# Minibinder design against an XRE family transcriptional regulator

The target is an XRE family transcriptional regulator from Bacillota, possibly a single domain of the full protein. Its site is mostly helical, with a hydrophobic stretch bordered by acidic residues and an adjoining patch of aromatic and polar side chains. The binder is a 66-residue minibinder that meets this surface with two helices joined by a loop. Every structure and binding effect here is computed, and none of these binders has been made or tested.

Target sequence: MILTEEIENSLKNEAEIDDLLKQIHDMDFSEYIHHLFEKYHLKEADIIRKSGLERTYAYKIIRGEKGKNAKDKIYRLALAMNLTQKETNHLLSLNNAGDLYPHNARDLILLNGLLKKQTVEEVNIELYNHDLEPLKD

Starting binder: QEEEEEEEVEEDKKEEKELIFEIGDMLFEMQEDGEPSEEDMEKLRKAIRKYRKVRRRRKKRKKKKQ

The two are predicted to dock like this:
Amino acid sequence: MILTEEIENSLKNEAEIDDLLKQIHDMDFSEYIHHLFEKYHLKEADIIRKSGLERTYAYKIIRGEKGKNAKDKIYRLALAMNLTQKETNHLLSLNNAGDLYPHNARDLILLNGLLKKQTVEEVNIELYNHDLEPLKD
Amino acid sequence: QEEEEEEEVEEDKKEEKELIFEIGDMLFEMQEDGEPSEEDMEKLRKAIRKYRKVRRRRKKRKKKKQ
């Protein structure tokens, strides 16, 4: 991580900072998403229901298992959880699933969905109205 | 009294862990957004200082228990 060296130089390298950076580096998808559940006082069953994902598969994703169409499935969870763009992109990054930036029309619709706190159904309607593929499940 | 001291150590561990996640978020945002502003760097420094204080307080309380 490029910023790591800059931060170390700026703050003087100490054993406490080395330990902090190691814990941040070792953070995985499961740890981060469970932190978000705790941060926002969310129940997994409620979020899985709102996401429209099949229950067994959704629990596998939450545990950090990789699969096909992970971007759309993680986005479904993020939308159900009312996550910000930054939190959603952090989750996507931890799963190597891409990102959500205004790179194309589809990502713009997905970003707008997060900003407006739309449901999965509302986002799928917007995708349909623009002749774009619905969120994979 | 022993039970109360264990709760204080666990509270400090939880606060410390929360700061690790917050600092991680800040670092991720800086990497994605490119060059950090001076405001962003000051926020990061403040968070790291708080992390150091919480960690040292937790270690001090753990040492008292021993």

Substitutions always refer to the binder. Each variant is built on and compared with the working design, the best one so far, which is initially the starting binder.

## Helix 1 and its neighbours

The first variant is p.Phe28Tyr/p.Met30Ile/p.Arg56Phe. In helix 1, Phe28 lies against target Asn89, His90 and Ser93, and Met30 against target Leu3; in helix 2, Arg56 forms a salt bridge with target Glu16. Predicted affinity is essentially unchanged, and the working design stays. Tyr28 keeps the old contacts and adds a hydrogen bond to the backbone of target Asn89, Ile30 meets target Ile7 instead, and Phe56 makes no lasting contact. Gains and losses may cancel.

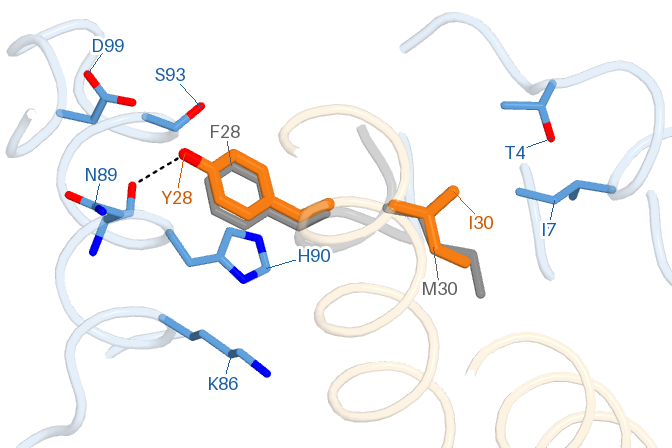
Close-up of p.Phe28Tyr/p.Met30Ile near target Ile7, Asn89, His90 and Ser93, with old side chains gray, new ones orange and target residues blue. Each close-up shows one of several predicted models, with close polar atoms joined by dashes; the text follows the consensus of the predictions, so the two can differ.

Next, p.Ile20Trp enlarges a helix 1 residue that touches target Leu20 and Gln23. The variant scores below the working design and has no reliably modelled position on the target. The indole ring may be too bulky for this spot.

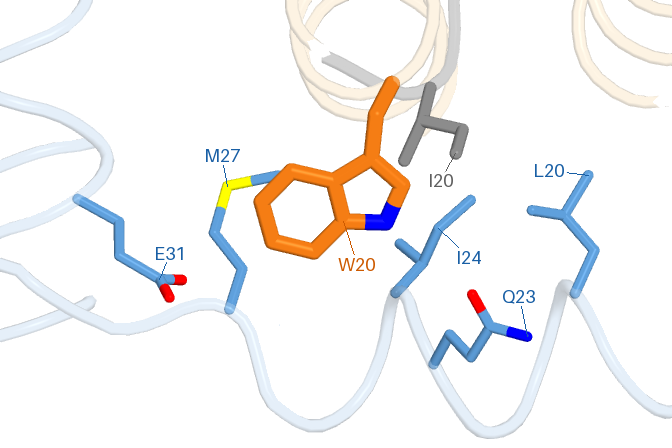
The p.Ile20Trp substitution with target Leu20, Gln23 and Ile24.

Binder Phe21 sits among target Met27, Glu31, Tyr32 and His35, and p.Phe21Trp gives it a larger ring system. This is predicted to impair binding. The complex becomes uncertain, so new contacts cannot be read, but a site that surrounds a phenyl ring plausibly has little room to spare.

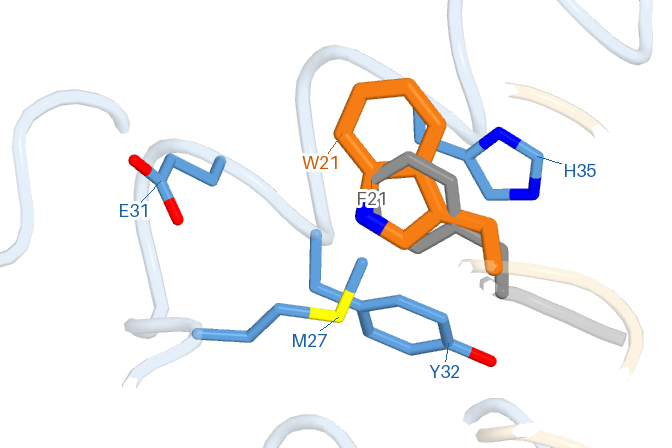
The p.Phe21Trp substitution among target Met27, Glu31, Tyr32 and His35.

Three helix 1 glutamates change in p.Glu22Asp/p.Glu29Ile/p.Glu32Ser. Glu22 has no regular partner, Glu29 touches target Lys86, and Glu32 hydrogen-bonds to target Tyr101 while lying near the like-charged Asp99. Predicted affinity decreases, and no dependable binding mode emerges. Removing an acid beside the target lysine could contribute, as could the weaker helix preference of the new residues.

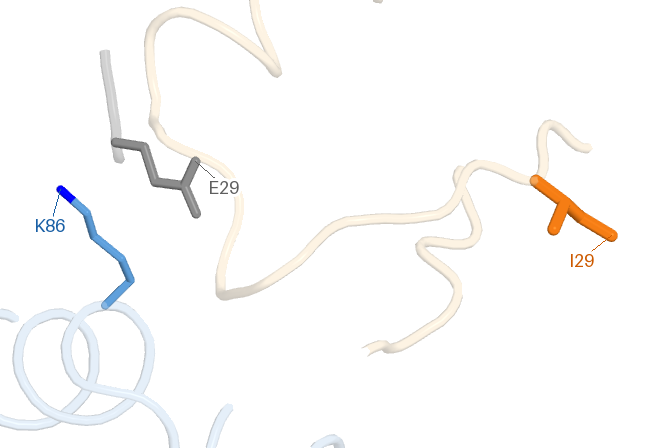
The p.Glu29Ile substitution beside target Lys86, overlaid on the working design's pose.

## Both helices and the connecting loop

In helix 2, p.Tyr51Leu replaces a ring that rests on target Leu20. The variant scores below the working design, with its placement unresolved. Leucine is hydrophobic too, so the position probably needs the reach or flat surface of an aromatic side chain.

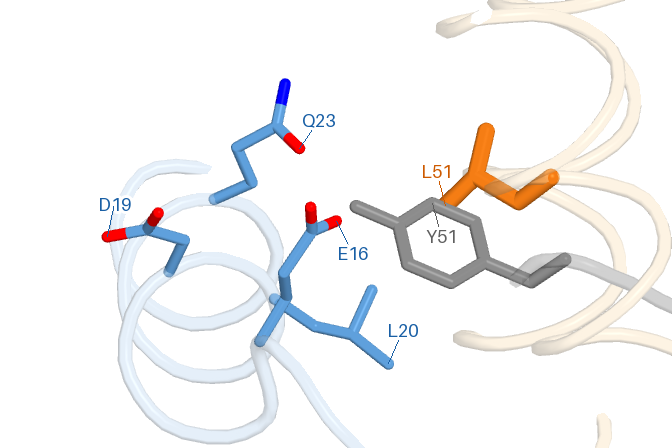
The p.Tyr51Leu substitution near target Glu16, Asp19, Leu20 and Gln23.

The variant p.Lys14Asn/p.Met30Trp/p.Glu32Trp alters helix 1, where Lys14 grazes target Glu38, Met30 contacts target Leu3 and Glu32 bonds to target Tyr101. Together these are predicted to impair binding. Without a trustworthy complex the cause stays open, although two large rings may crowd this end of the helix.

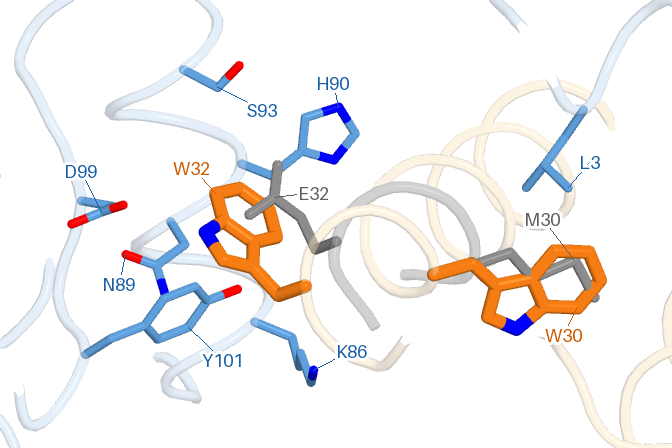
The p.Met30Trp/p.Glu32Trp pair near target Leu3, Asp99 and Tyr101, overlaid on the working design's pose.

With p.Glu32Pro/p.Pro36Met/p.Leu44Lys, the changes span the loop. Glu32 partners target Tyr101, Pro36 in the loop touches target Leu3, and Leu44 in helix 2 covers target Ile7. Predicted affinity decreases, and the binder's position is poorly defined. Proline could disrupt the end of helix 1, and lysine puts a charge at a hydrophobic contact, but neither effect is isolated.

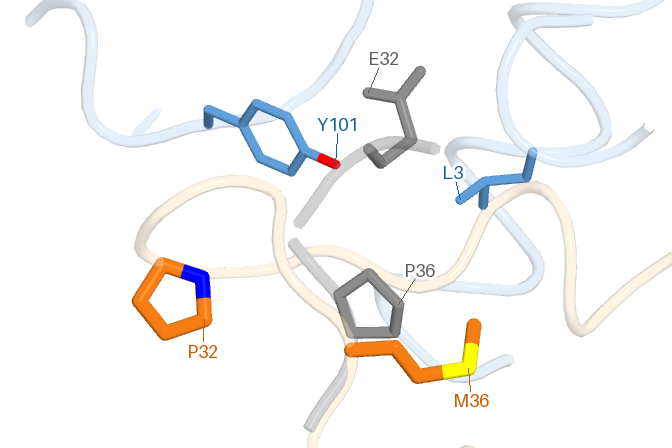
The p.Glu32Pro/p.Pro36Met pair with target Leu3 and Tyr101, overlaid on the working design's pose.

Back in helix 1, p.Ile23Trp/p.Glu29Ser changes the isoleucine lying against target Leu20 and Ile24 and the glutamate beside target Lys86. The pair scores below the working design and yields no convincing complex. Crowding at position 23 and loss of the acid at 29 are both possible causes.

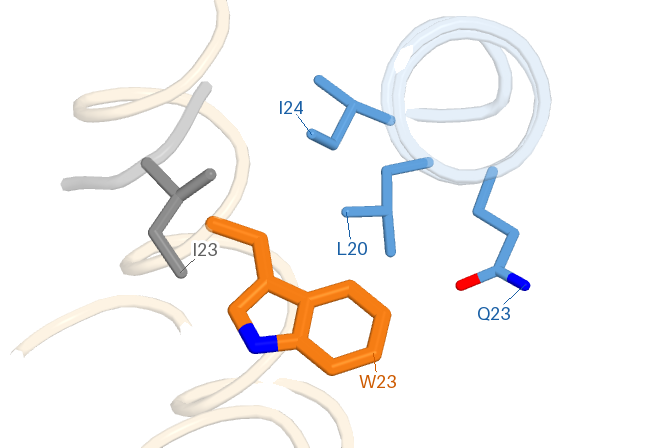
The p.Ile23Trp substitution with target Leu20, Gln23 and Ile24.

The variant p.Leu27Ala/p.Glu32Leu/p.Tyr51Met involves both helices. Leu27 contacts target Ile7 and Ile24, Glu32 bonds to target Tyr101, and Tyr51 meets target Leu20. Predicted affinity decreases, with no clear docking arrangement. Alanine would leave less hydrophobic surface, and methionine removes the ring at 51, as leucine did.

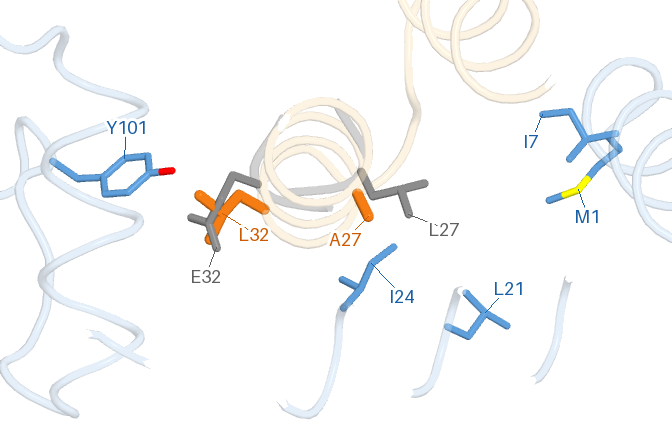
The p.Leu27Ala/p.Glu32Leu pair near target Ile7, Ile24 and Tyr101.

## Around target Leu20 and His90

On its own, p.Tyr51Trp exchanges the helix 2 ring over target Leu20 for an indole. It is predicted to improve binding greatly and becomes the working design. Trp51 spreads across target Leu11, Glu16, Asp19 and Leu20. Elsewhere, binder Met41 and Arg45 reach target Glu6, while binder Ile20 and Ile23 withdraw from target Leu20. The broad ring probably covers the hydrophobic surface more fully, which fits the result with the smaller leucine.

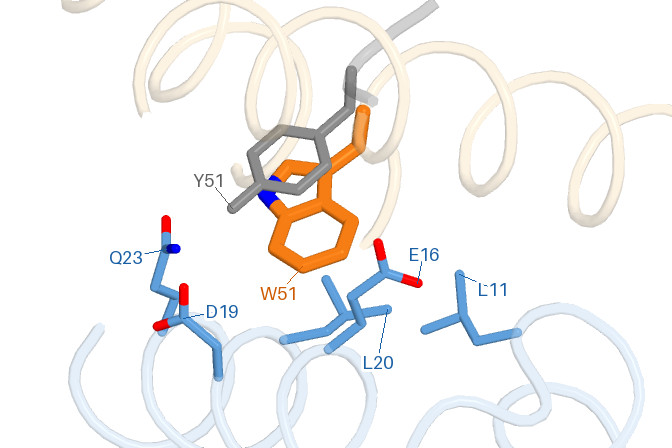
The p.Tyr51Trp substitution with target Leu11, Glu16, Asp19 and Leu20.

Next comes p.Ile20Gln/p.Phe28Gln/p.Arg55Leu. Ile20 now touches target Gln23, Phe28 lies against target Asn89, His90 and Ser93, and Arg55 in helix 2 contacts target Glu16 and forms a salt bridge with Asp19. The variant scores far below the working design and cannot be placed with confidence. Giving up both an aromatic contact and a charge pair is a likely cost, though the shares are unknown.

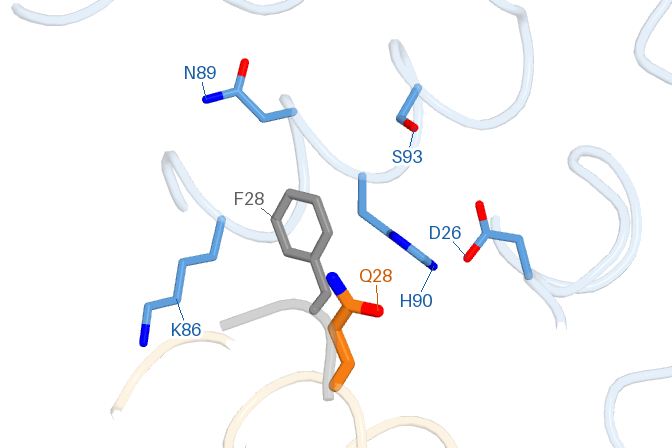
The p.Phe28Gln substitution near target Asn89, His90 and Ser93.

In p.Phe28Met/p.Ile48Tyr/p.Trp51Val, Phe28 beside target His90 changes along with two helix 2 residues. Ile48 nestles among target Ile7, Ser10, Leu11 and Leu20, next to the surface that Trp51 covers. Predicted affinity decreases sharply, leaving the complex undetermined. Losing the indole probably matters, given its effect alone, but tyrosine at 48 and methionine at 28 may add to the loss.

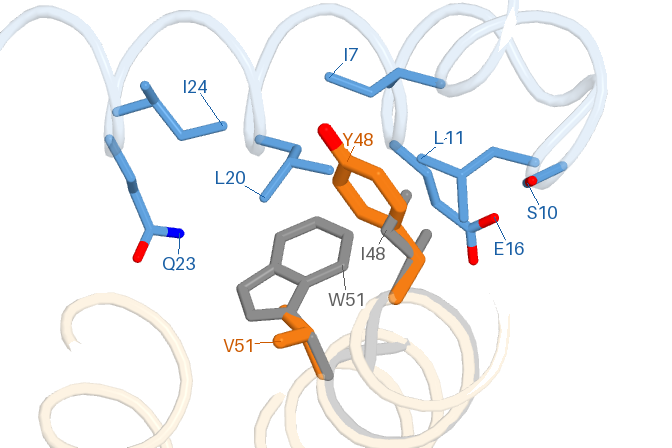
The p.Ile48Tyr/p.Trp51Val pair near target Ile7, Leu11, Glu16 and Leu20, overlaid on the working design's pose.

The single substitution p.Phe28Trp enlarges the ring facing target Asn89, His90 and Ser93. It is predicted to impair binding. Trp28 still touches target His90 but leaves Asn89 and Ser93 for Lys86, and binder Asp25 loses its packing against target Tyr32. The indole seems unable to sit where the single ring of phenylalanine or tyrosine does.

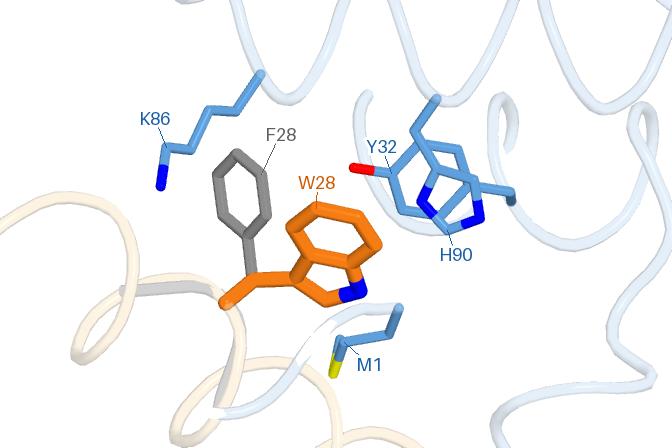
The p.Phe28Trp substitution near target Tyr32, Lys86 and His90, with the old binder overlaid on the new pose.

## The middle of the interface

Two light helix 1 contacts change in p.Lys17Arg/p.Gly24Ala: Lys17 skims target Glu31, and Gly24 only brushes target Met27 and His90. The pair scores above the working design and replaces it. Arg17 forms a salt bridge with target Glu31, and the Ala24 methyl group meets target Met27. Alanine also favors a helix more than glycine does. Either substitution, or both, could account for the gain.

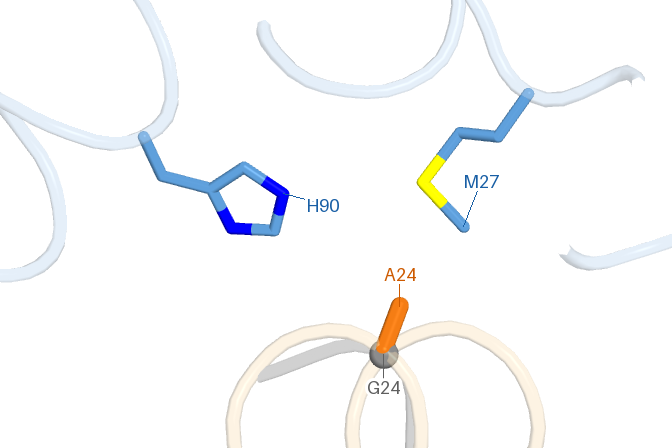
The p.Gly24Ala substitution beside target Met27 and His90.

In helix 2, p.Ile48Met/p.Arg56Gln changes the isoleucine among target Ile7, Ser10, Leu11 and Leu20 and the arginine paired with target Glu16. Predicted affinity decreases steeply. The binder shifts: Met48 keeps target Leu11 and Leu20 but trades Ile7 and Ser10 for Ile17, and Gln56 offers target Glu16 a hydrogen bond in place of the salt bridge. Since the first variant loses that bridge with no net change, the altered shape at 48 is the likelier cause, though it is not tested alone.

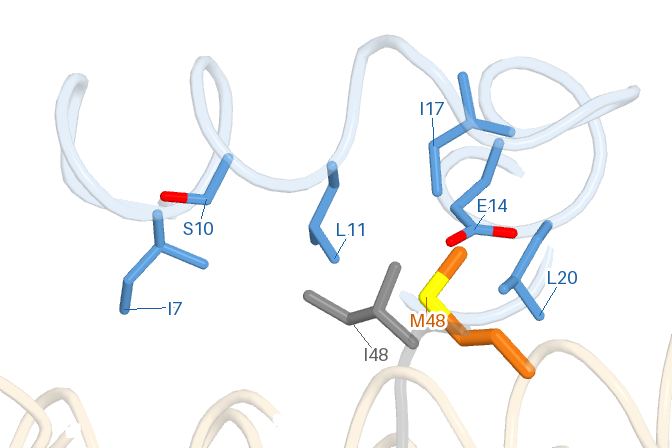
The p.Ile48Met substitution among target Ile7, Ser10, Leu11, Ile17 and Leu20.

At this stage, binder Ile23 lies only loosely against target Leu20 and Ile24, and p.Ile23Thr makes it smaller and more polar. The variant scores below the working design. Thr23 does contact target Ile24, but binder Met41 and Arg45 lose target Glu6, including a salt bridge from the arginine. A hydroxyl may suit these hydrophobic surroundings poorly, although the local contacts do not explain the result.

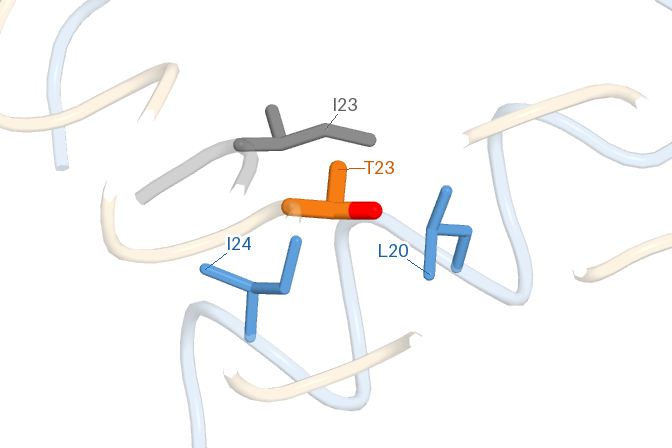
The p.Ile23Thr substitution with target Leu20 and Ile24.

## The rim near target Glu16

The pair p.Lys46Glu/p.Arg52Ile lies in helix 2. Lys46 has no persistent target contact, while Arg52 hydrogen-bonds to the backbone of target Ser10 and leans on Leu11 and Glu16. The variant scores about level with the working design and is not carried forward. Glu46 also stays clear of the target, and Ile52 touches target Asn13. Closer packing of binder Ile23 and Ala24 may offset the arginine's lost contacts.

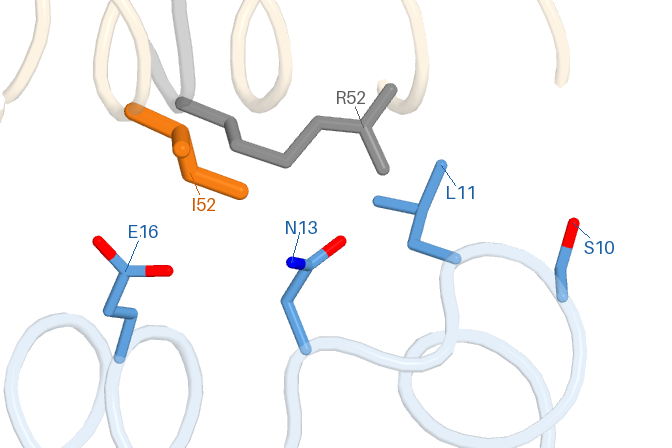
The p.Arg52Ile substitution near target Ser10, Leu11, Asn13 and Glu16.

The variant p.Ile20Thr/p.Glu32Gln/p.Arg52Ile combines the same replacement of Arg52 with changes to Ile20, which touches target Gln23, and Glu32, which by now has no stable partner. It is predicted to improve binding and becomes the working design. Thr20 contacts target Leu20, Gln32 lightly touches target Tyr101, and Ile52 meets target Asn13 and Glu16. Binder Arg17 gains a salt bridge with target Glu38, while binder Asp33 and Arg45 lose theirs with target Lys86 and Glu6. The previous variant also has Ile52 without a gain, so the smaller residue at 20 or the neutral one at 32 may be helping, but none is isolated.

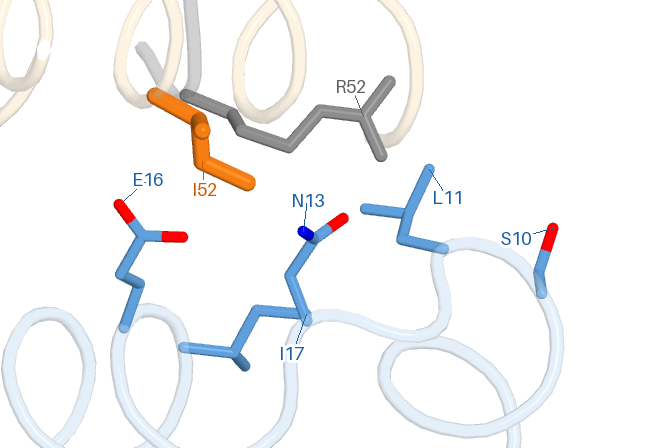
The p.Arg52Ile substitution with target Ser10, Leu11, Asn13, Glu16 and Ile17.

## The complete interface

The best design overall carries p.Lys17Arg/p.Ile20Thr/p.Gly24Ala/p.Glu32Gln/p.Tyr51Trp/p.Arg52Ile. It scores far above the starting binder, and its interface is predicted with confidence.

Final binder: QEEEEEEEVEEDKKEERELTFEIADMLFEMQQDGEPSEEDMEKLRKAIRKWIKVRRRRKKRKKKKQ

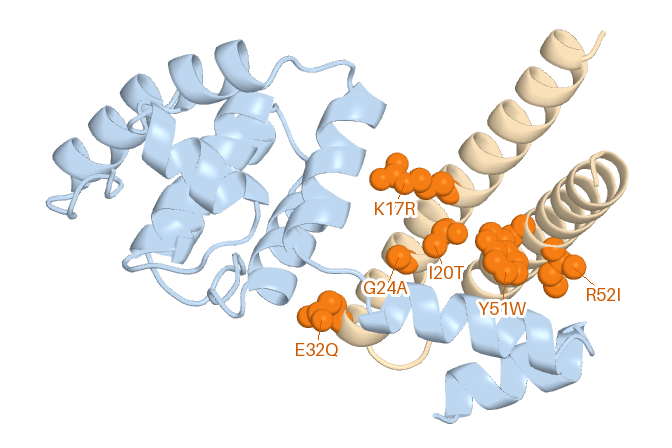
The final complex, with the target pale blue, the binder pale orange and side chains that differ from the start shown as orange spheres.

## What the target wants from a binder

The predictions favor a broad aromatic side chain at binder position 51, with tryptophan covering target Leu20 and Glu16. Around it, binder Ile23, Leu27, Leu44 and Ile48 supply medium-sized aliphatic groups for the target's hydrophobic stretch of Leu3, Ile7, Leu11, Leu20 and Ile24. Along helix 1, the modelled interface suits phenylalanine at 21, by target Tyr32 and His35, and a single ring at 28, by target His90. Binder Asp25 hydrogen-bonds to target Tyr32 and His90 between them.

At the edges, the favored design matches charges: binder Arg17, Arg55 and Arg56 pair with target Glu38, Asp19 and Glu16, and binder Glu29 with target Lys86. Threonine at 20, alanine at 24, glutamine at 32 and isoleucine at 52 are supported only in combination.

The predictions argue against tryptophan at binder positions 20, 21 and 28, threonine at 23, and a smaller aliphatic residue at 51. With less certainty, since other substitutions accompany them, they also disfavor replacing Ile48 or removing the acid at 29.